The target is an archaeal MobA-like NTP transferase domain-containing protein.

Target sequence: MRKADGLIMAGGKGSRFGSGEKPLAQIKGRPIIDYVVAAMMQARLVRWIYVAVSPHTPNTARHLEKAWRGSVRLIHTPGAGYIEDLRRTAATLHSPAILVCPADMPLLRGDLLDFVVESFFETGKPSLVVVVPLWLITRLGLESPFTMKVDGEEVAPSGVNVVNGIELASRETLEESYLKVDVEAFAVNVNTVNHLKVAERLLSPTKRSIPLEGHRPMRKFMKS

Starting nanobody, numbered sequentially like the target: EVQLVESGGGLVQPGGSLRLSCAASGRTYSAYLMGWFRQAPGKGRELVASITSGNGNTYYPDSVEGRFTISRDNAKRMVYLQMNSLRAEDTAVYYCAAGDFEPRSGDLYYWGQGTQVTVSS

In silico complex, binder last:
Amino acid sequence: MRKADGLIMAGGKGSRFGSGEKPLAQIKGRPIIDYVVAAMMQARLVRWIYVAVSPHTPNTARHLEKAWRGSVRLIHTPGAGYIEDLRRTAATLHSPAILVCPADMPLLRGDLLDFVVESFFETGKPSLVVVVPLWLITRLGLESPFTMKVDGEEVAPSGVNVVNGIELASRETLEESYLKVDVEAFAVNVNTVNHLKVAERLLSPTKRSIPLEGHRPMRKFMKS
Amino acid sequence: EVQLVESGGGLVQPGGSLRLSCAASGRTYSAYLMGWFRQAPGKGRELVASITSGNGNTYYPDSVEGRFTISRDNAKRMVYLQMNSLRAEDTAVYYCAAGDFEPRSGDLYYWGQGTQVTVSS
């Protein structure tokens, strides 16, 4: 099984979240980024775990050095914007497969990340964009500024992607594949206090586990 | 530094057409997702068209479907919005935007300054 390198993007300003650094916001007494790190550590198809931090997130960097020493590697970026920081990080990593996750997705699990990595390698294409149905975002009381259409269905980008980092660093554009998944874990990003409350409810011990087969499309999407 | 510059706005009668242009410089053009948003007075910004950088996959909300067309010209690093059959409710400031990997954060990393479109009978 081919593996990817994991990259958590934790260098953003978090403008909508209020004061403090968004990756350190607490859910059930733990920083939100710790949930994403733990998911990547549980994934069997994730090799190295990197976290991109910036001058906007110095306390996040200190937390990771303290709590996750030896488990993650920090990449210090200028904080010049998400796209620029990602391309600079990709140039540093020289990795043909980078699993990119936002720092604010606390519901991710290792088995979900393995499914995404497997799907990327099956496409043979340099970019896989995970998308979720817009109705799922709406049902959860969330929102997305961008909407896409995949196979006639309205979807939103999840924020989870797999890219060939060598091509990302050197090419203007990459051919995309889409992976449409009906899974709450890919739909919940935390950008506001309301989103934090949604995520906390979904992490509740009283929430029953739902088999992935019922929430995951069996069909992969290729460029149409 | 990344910049997006819109042009092509103006005053037009109902039923008329305009073509908006967005010139991208620096690293902005290589974003995975580019789009046009509009903001009418007293309202929030709404997406009216998006296009992906690799495949050119497009999206339009129902309010503009069939009337608006987004396109891109990679050689010129331009994104266009062709607006046909304009209506009074299309009156707004139109913004070009670029995003990647976290478009759901609500913070698109790059926005233009906007161009005014006024549809007046």

All structures and binding effects described here are inferred by computation, not observed in experiments.

## Mutant 1: Gly54Arg/Gly99Lys/Asp100Gly

In the binder's CDR2, the Gly54 backbone hydrogen-bonds to target Glu176. In CDR3, Gly99 has no stable contact and Asp100 rests against target Ile83. Together the edits are predicted to be strongly deleterious, and no reliable pose emerges. Long side chains may not fit where the glycines sit, but no single edit can be blamed.

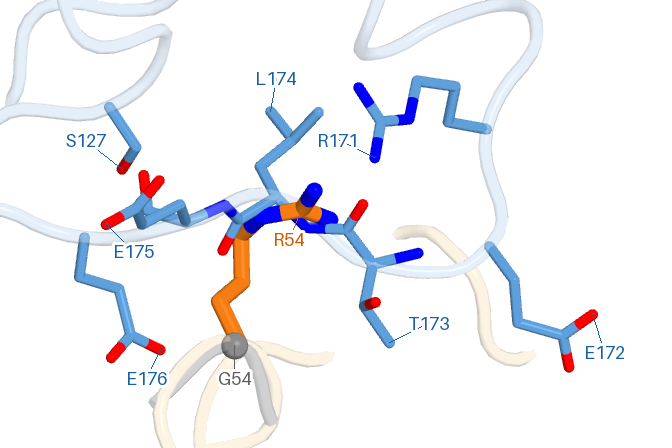
Gly54Arg overlaid on the earlier pose near target Glu172 and Glu176, with the old side chain gray, the new one orange and target residues blue. Dashes in these pictures mark polar contacts in a single prediction; the description keeps to bonds found in a majority of the models.

## Mutant 2: Leu33Tyr/Arg104Lys/Gly106Ser

CDR1 Leu33 contacts target Phe146, Met148 and Pro157. CDR3 Arg104 lies against target Ile137 and Ser144 and hydrogen-bonds to Ala187, Asn189 and Asn191, while Gly106 grazes target Arg16. Predicted affinity falls sharply, and the binder cannot be placed with confidence. Lysine keeps the charge but has fewer hydrogen-bond donors, though either accompanying edit could also be responsible.

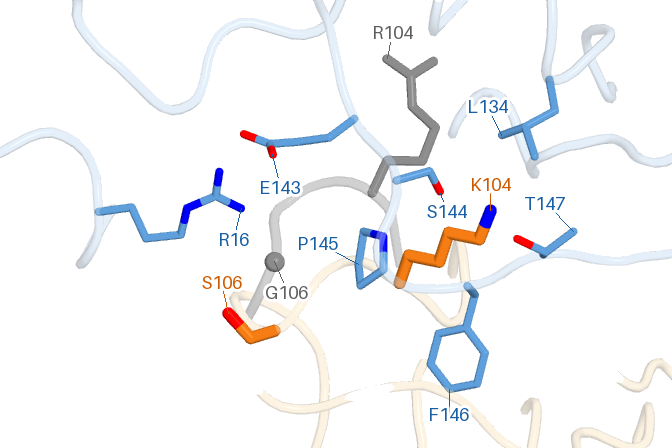
Arg104Lys and Gly106Ser overlaid on the earlier pose near target Arg16, Glu143 and Ser144.

## Mutant 3: Arg104Asp

This edit replaces only the binder's Arg104, with its hydrogen bonds to the target's Ala187 backbone, Asn189 and Asn191. It is predicted to weaken binding greatly, leaving no credible pose. Short, acidic aspartate presumably cannot reproduce the reach or hydrogen bonding of a guanidinium side chain.

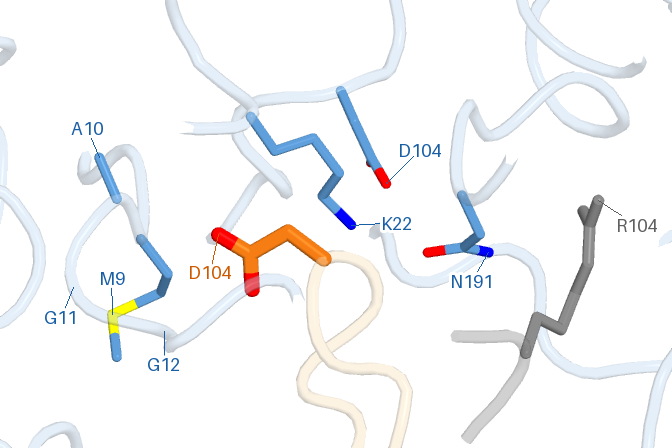
Arg104Asp overlaid on the earlier pose near target Lys22, Asp104 and Asn191.

## Mutant 4: Thr52Ile

CDR2 Thr52 hydrogen-bonds to target Glu176. The edit is expected to reduce affinity. The binder adopts a different pose, with Ile52 against target Met41. Isoleucine has no hydroxyl, so losing a polar contact may unsettle the original arrangement.

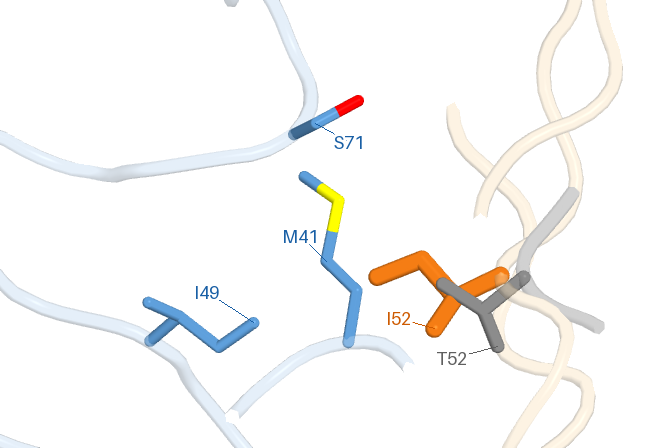
Thr52Ile near target Met41, Ile49 and Ser71, with the old binder overlaid on the new pose.

## Mutant 5: Tyr109Val

CDR3 Tyr109 has no consistent contact with the target. Valine here is predicted to strengthen binding substantially, and this mutant becomes the working design. Val109 meets target Phe146. Binder Arg104 and Asp107 gain hydrogen bonds to the target backbone at Pro157 and Lys13 respectively, while Ser30 loses its bond to target Arg87. A compact hydrophobic side chain probably fits beside Phe146 and lets the loop settle.

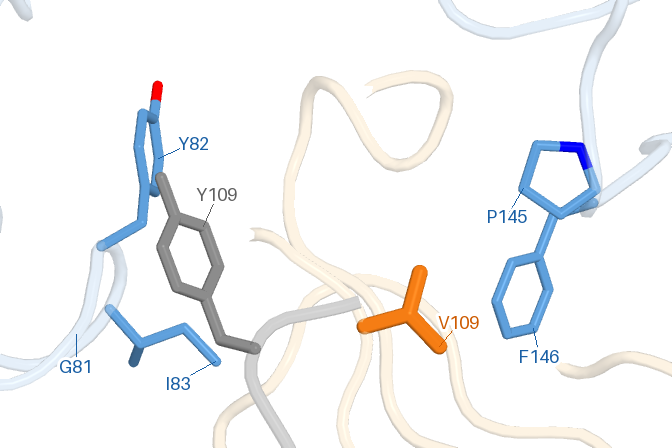
Tyr109Val with target Tyr82, Ile83, Pro145 and Phe146.

## Mutant 6: Arg104Gly

In the working design, Arg104 lies along target Ile137 and Glu143 to Pro145, hydrogen-bonding to Asn189 and the backbone of Pro157, Ser158 and Ala187. Its own backbone bonds to target Arg16 and Asn191. The edit is expected to hurt badly, and no dependable pose remains. Glycine introduces no opposing charge, which suggests that the arginine side chain itself is an anchor.

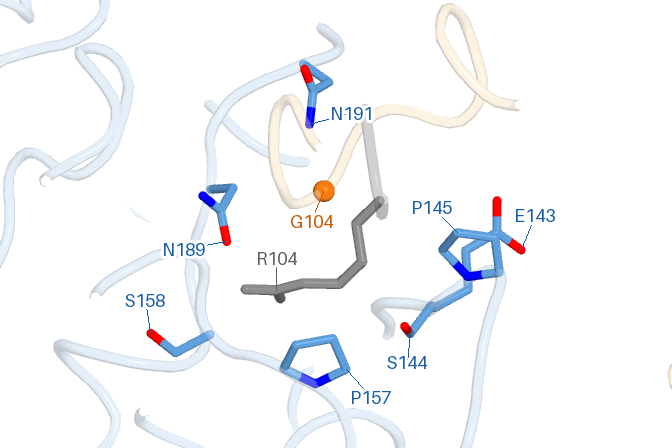
Arg104Gly with target Glu143, Pro157, Ser158 and Asn189.

## Mutant 7: Tyr59Ala

CDR2 Tyr59 covers target Thr147, Met148, Lys149 and Glu154, and hydrogen-bonds to that glutamate. Predicted affinity falls steeply. Ala59 retains only Met148, and binder Ser50 no longer packs against target Phe146. The ring and hydroxyl apparently supply coverage that a methyl group cannot.

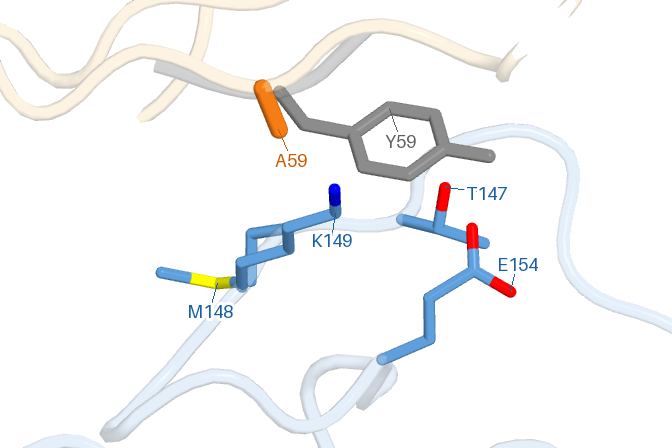
Tyr59Ala with target Thr147, Met148, Lys149 and Glu154.

## Mutant 8: Ser30Ala/Asp100Glu/Glu102Tyr

CDR1 Ser30 hydrogen-bonds to the backbone of target Glu172. In CDR3, Asp100 contacts target Tyr82 and Ile83, while Glu102 touches target Pro102 and Gly159 and hydrogen-bonds to Asn189. The combination is predicted to be strongly beneficial and is carried forward as the working design.

Ala30 rests against Glu172. The longer Glu100 adds target Gly81 and hydrogen-bonds to the backbone of Tyr82 and Ile83, plausibly capping the start of that helix. Tyr102 lies against target Val129, Met148 and Pro157, with a hydrogen bond to Glu176. CDR1 also rearranges: Thr28, Ala31 and Tyr32 gather on Ile83 as Arg27 leaves target Glu84 and Arg87. Better hydrophobic burial may contribute, but this comparison cannot divide the credit among the edits.

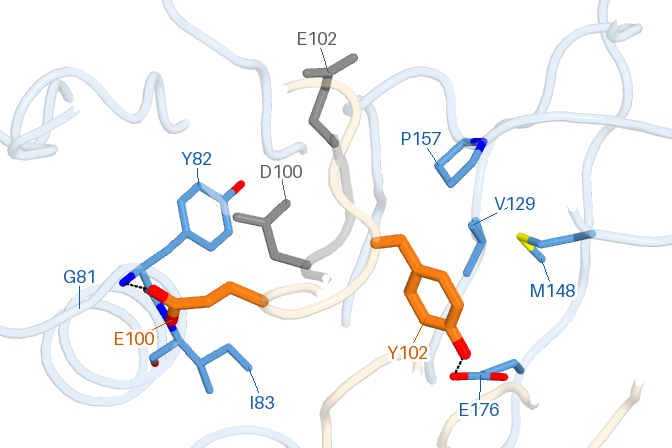
Glu102Tyr and Asp100Glu near target Tyr82, Ile83, Val129, Met148 and Glu176, with the old binder overlaid on the new pose.

## Mutant 9: Gly35Glu/Asn55His/Tyr102Val

Binder Gly35, in CDR1, just brushes target Phe146, and CDR2 Asn55 hydrogen-bonds to the target's Glu176 backbone. Tyr102 spans Val129, Met148, Pro157 and Glu176. These edits are expected to reduce affinity severely, with no convincing pose. A charge beside Phe146, an altered CDR2 contact or the missing tyrosine could each be responsible.

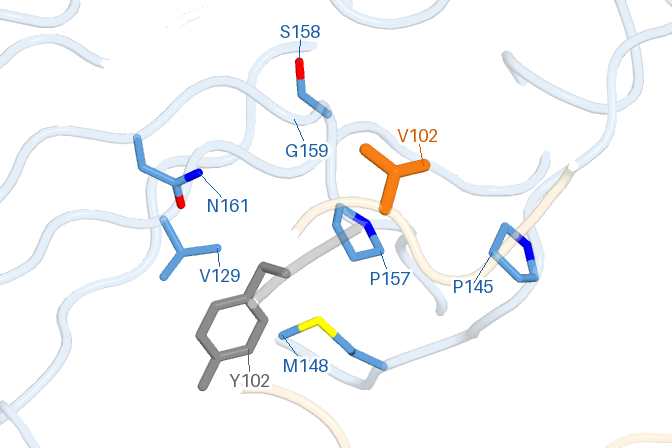
Tyr102Val overlaid on the earlier pose near target Val129, Met148 and Pro157.

## Mutant 10: Thr52Leu/Tyr59His/Asp107Leu

Binder Thr52 now hydrogen-bonds to target Tyr178, Tyr59 covers target Thr147 to Lys149 and bonds to Glu154, and CDR3 Asp107 forms a salt bridge with target Lys22. Binding is predicted to weaken greatly, and the pose becomes uncertain. The leucine side chains can make neither polar contact, and histidine is shorter than tyrosine, but their separate costs are unknown.

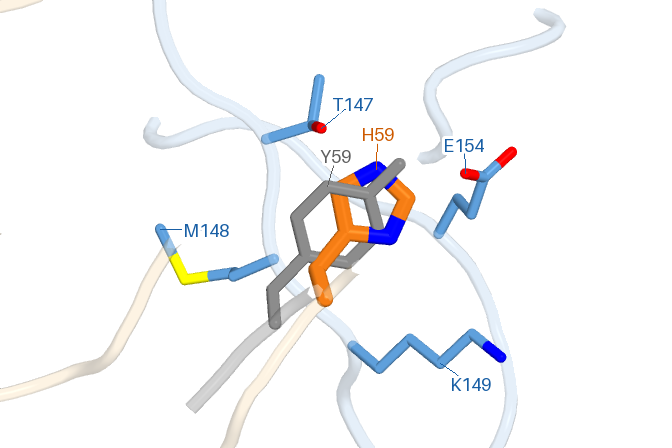
Tyr59His with target Thr147, Met148, Lys149 and Glu154.

## Mutant 11: Tyr102Glu

Binder Tyr102, which contacts target Val129, Met148, Pro157 and Glu176, reverts to its starting residue. This is predicted to be highly deleterious. Glu102 only grazes target Gly159, and binder Arg104 loses its bond to the Glu143 backbone. New contacts from binder Phe37, Ser50 and Asn55 do not compensate. With Ala30 and Glu100 unchanged, this isolates a contribution from the tyrosine, probably because a ring suits the largely nonpolar patch better than a carboxylate.

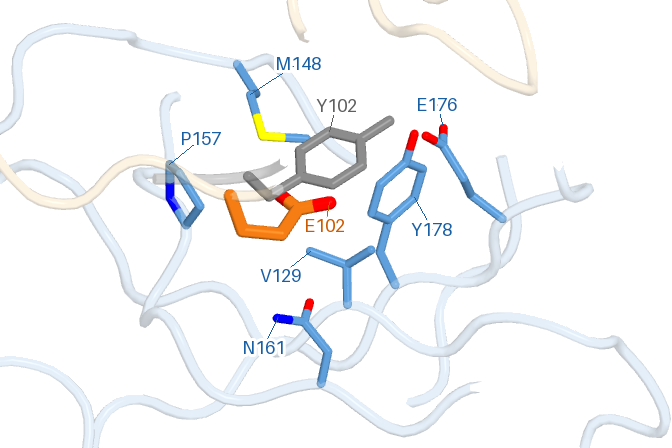
Tyr102Glu with target Val129, Met148, Pro157 and Glu176.

## Mutant 12: Ala31Gly

CDR1 Ala31 sits against target Ile83. The edit is predicted to be neutral, and the working design keeps alanine. Gly31 only skims target Ile83 and Glu172, while binder Glu65 gains a salt bridge with target Lys149. The methyl contact may be worth little, or the new bridge may offset its loss.

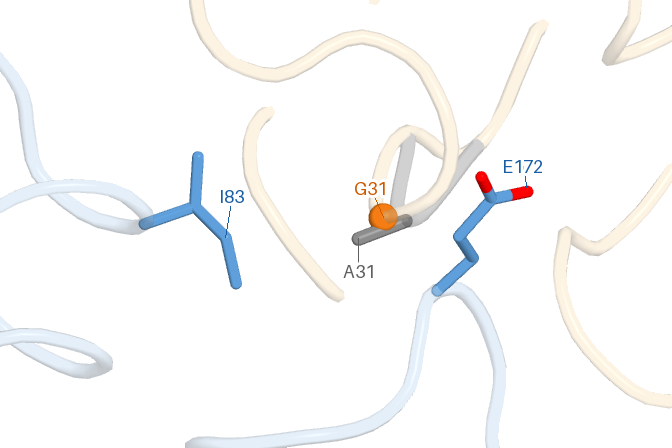
Ala31Gly with target Ile83 and Glu172.

## Mutant 13: Tyr102Leu

Leucine replaces the binder ring that lies on target Val129, Met148 and Pro157 and hydrogen-bonds to Glu176. Predicted affinity drops markedly. Leu102 keeps only Val129, and binder Ala31 loses Ile83. Hydrophobicity alone seems insufficient: like glutamate, leucine lacks the broad ring and the hydroxyl at its tip.

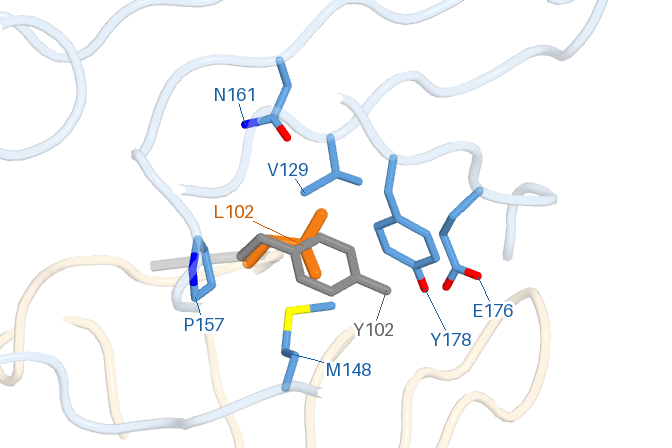
Tyr102Leu with target Val129, Met148, Pro157 and Glu176.

## Mutant 14: Gly35Leu

Binder Gly35 makes only glancing contact with target Phe146. The edit is expected to hurt considerably. Leu35 does pack against Phe146, but framework residues Phe37 and Leu47 both lose it. Glycine probably leaves room for the target ring, and a bulky side chain, possibly including the earlier glutamate, takes up that space.

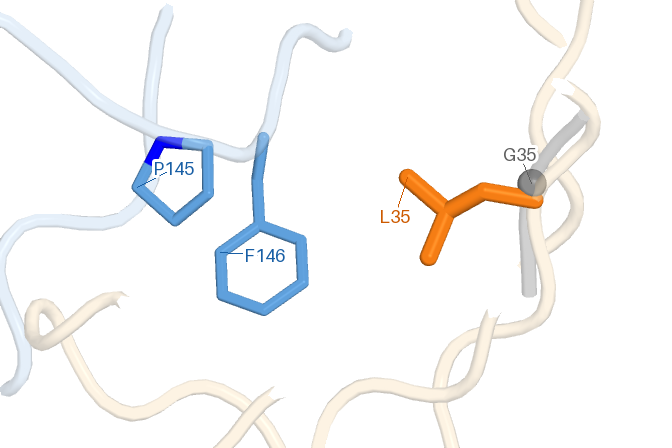
Gly35Leu with target Pro145 and Phe146.

## Mutant 15: Asn57Gln

CDR2 Asn57 lightly touches target Tyr178. Lengthening it is predicted to weaken binding, so the working design is unchanged. Gln57 packs more fully against Tyr178, and the contacts do not explain the loss.

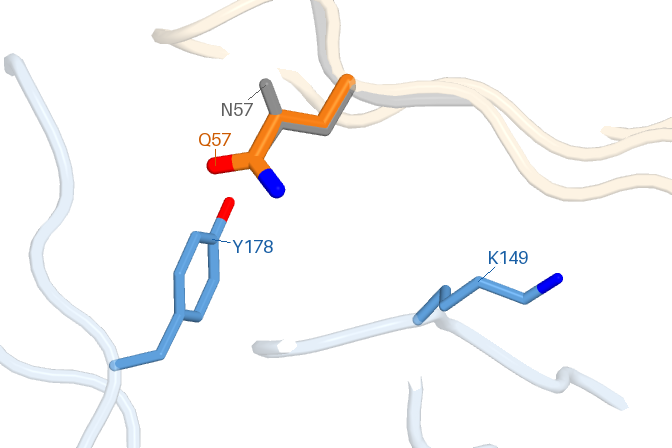
Asn57Gln with target Lys149 and Tyr178.

## What the predictions favor

The best design is mutant 8, carrying Ser30Ala/Asp100Glu/Glu102Tyr/Tyr109Val. Its interface is modelled confidently, and its predicted affinity is far above that of the starting nanobody.

Final sequence: EVQLVESGGGLVQPGGSLRLSCAASGRTYAAYLMGWFRQAPGKGRELVASITSGNGNTYYPDSVEGRFTISRDNAKRMVYLQMNSLRAEDTAVYYCAAGEFYPRSGDLVYWGQGTQVTVSS

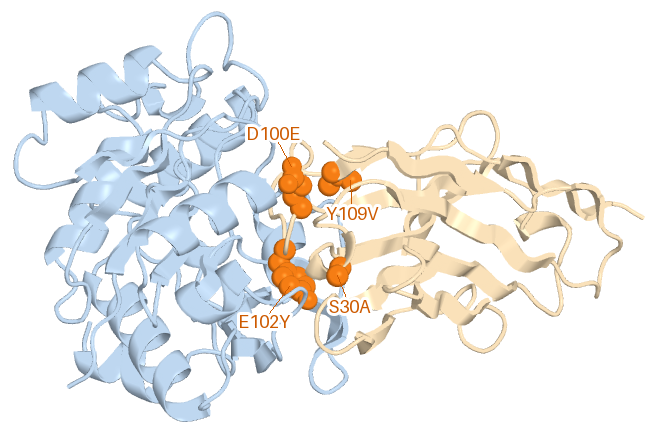
The final complex, with the target pale blue, the binder pale orange and side chains that differ from the start as orange spheres.

The predictions favor a roomy hydrophobic cradle for target Phe146, built from binder Leu33, Phe37, Leu47, Pro103 and a compact Val109, with Gly35 leaving space. They favor tyrosine at binder positions 59 and 102, where each ring contacts target Met148 and each hydroxyl can reach a glutamate, Glu154 or Glu176. Position 104 calls for arginine, whose long side chain lies against target Ile137 and Asn189 and can donate hydrogen bonds to the backbone of Glu143 and Ala187.

Small, polar Thr52 is preferred beside target Tyr178, and asparagine over glutamine at 57. Binder Glu100 and Phe101 engage the target's Tyr82–Ile83 helix and Asp107 pairs with target Lys22, although none was tested alone. Position 31 tolerates alanine or glycine.

The changes to avoid are bulk at 35, a larger nonpolar residue at 52, smaller or acidic replacements for Tyr59 and Tyr102, and loss of Arg104. An added contact is no guarantee of higher predicted affinity, especially when it displaces existing ones.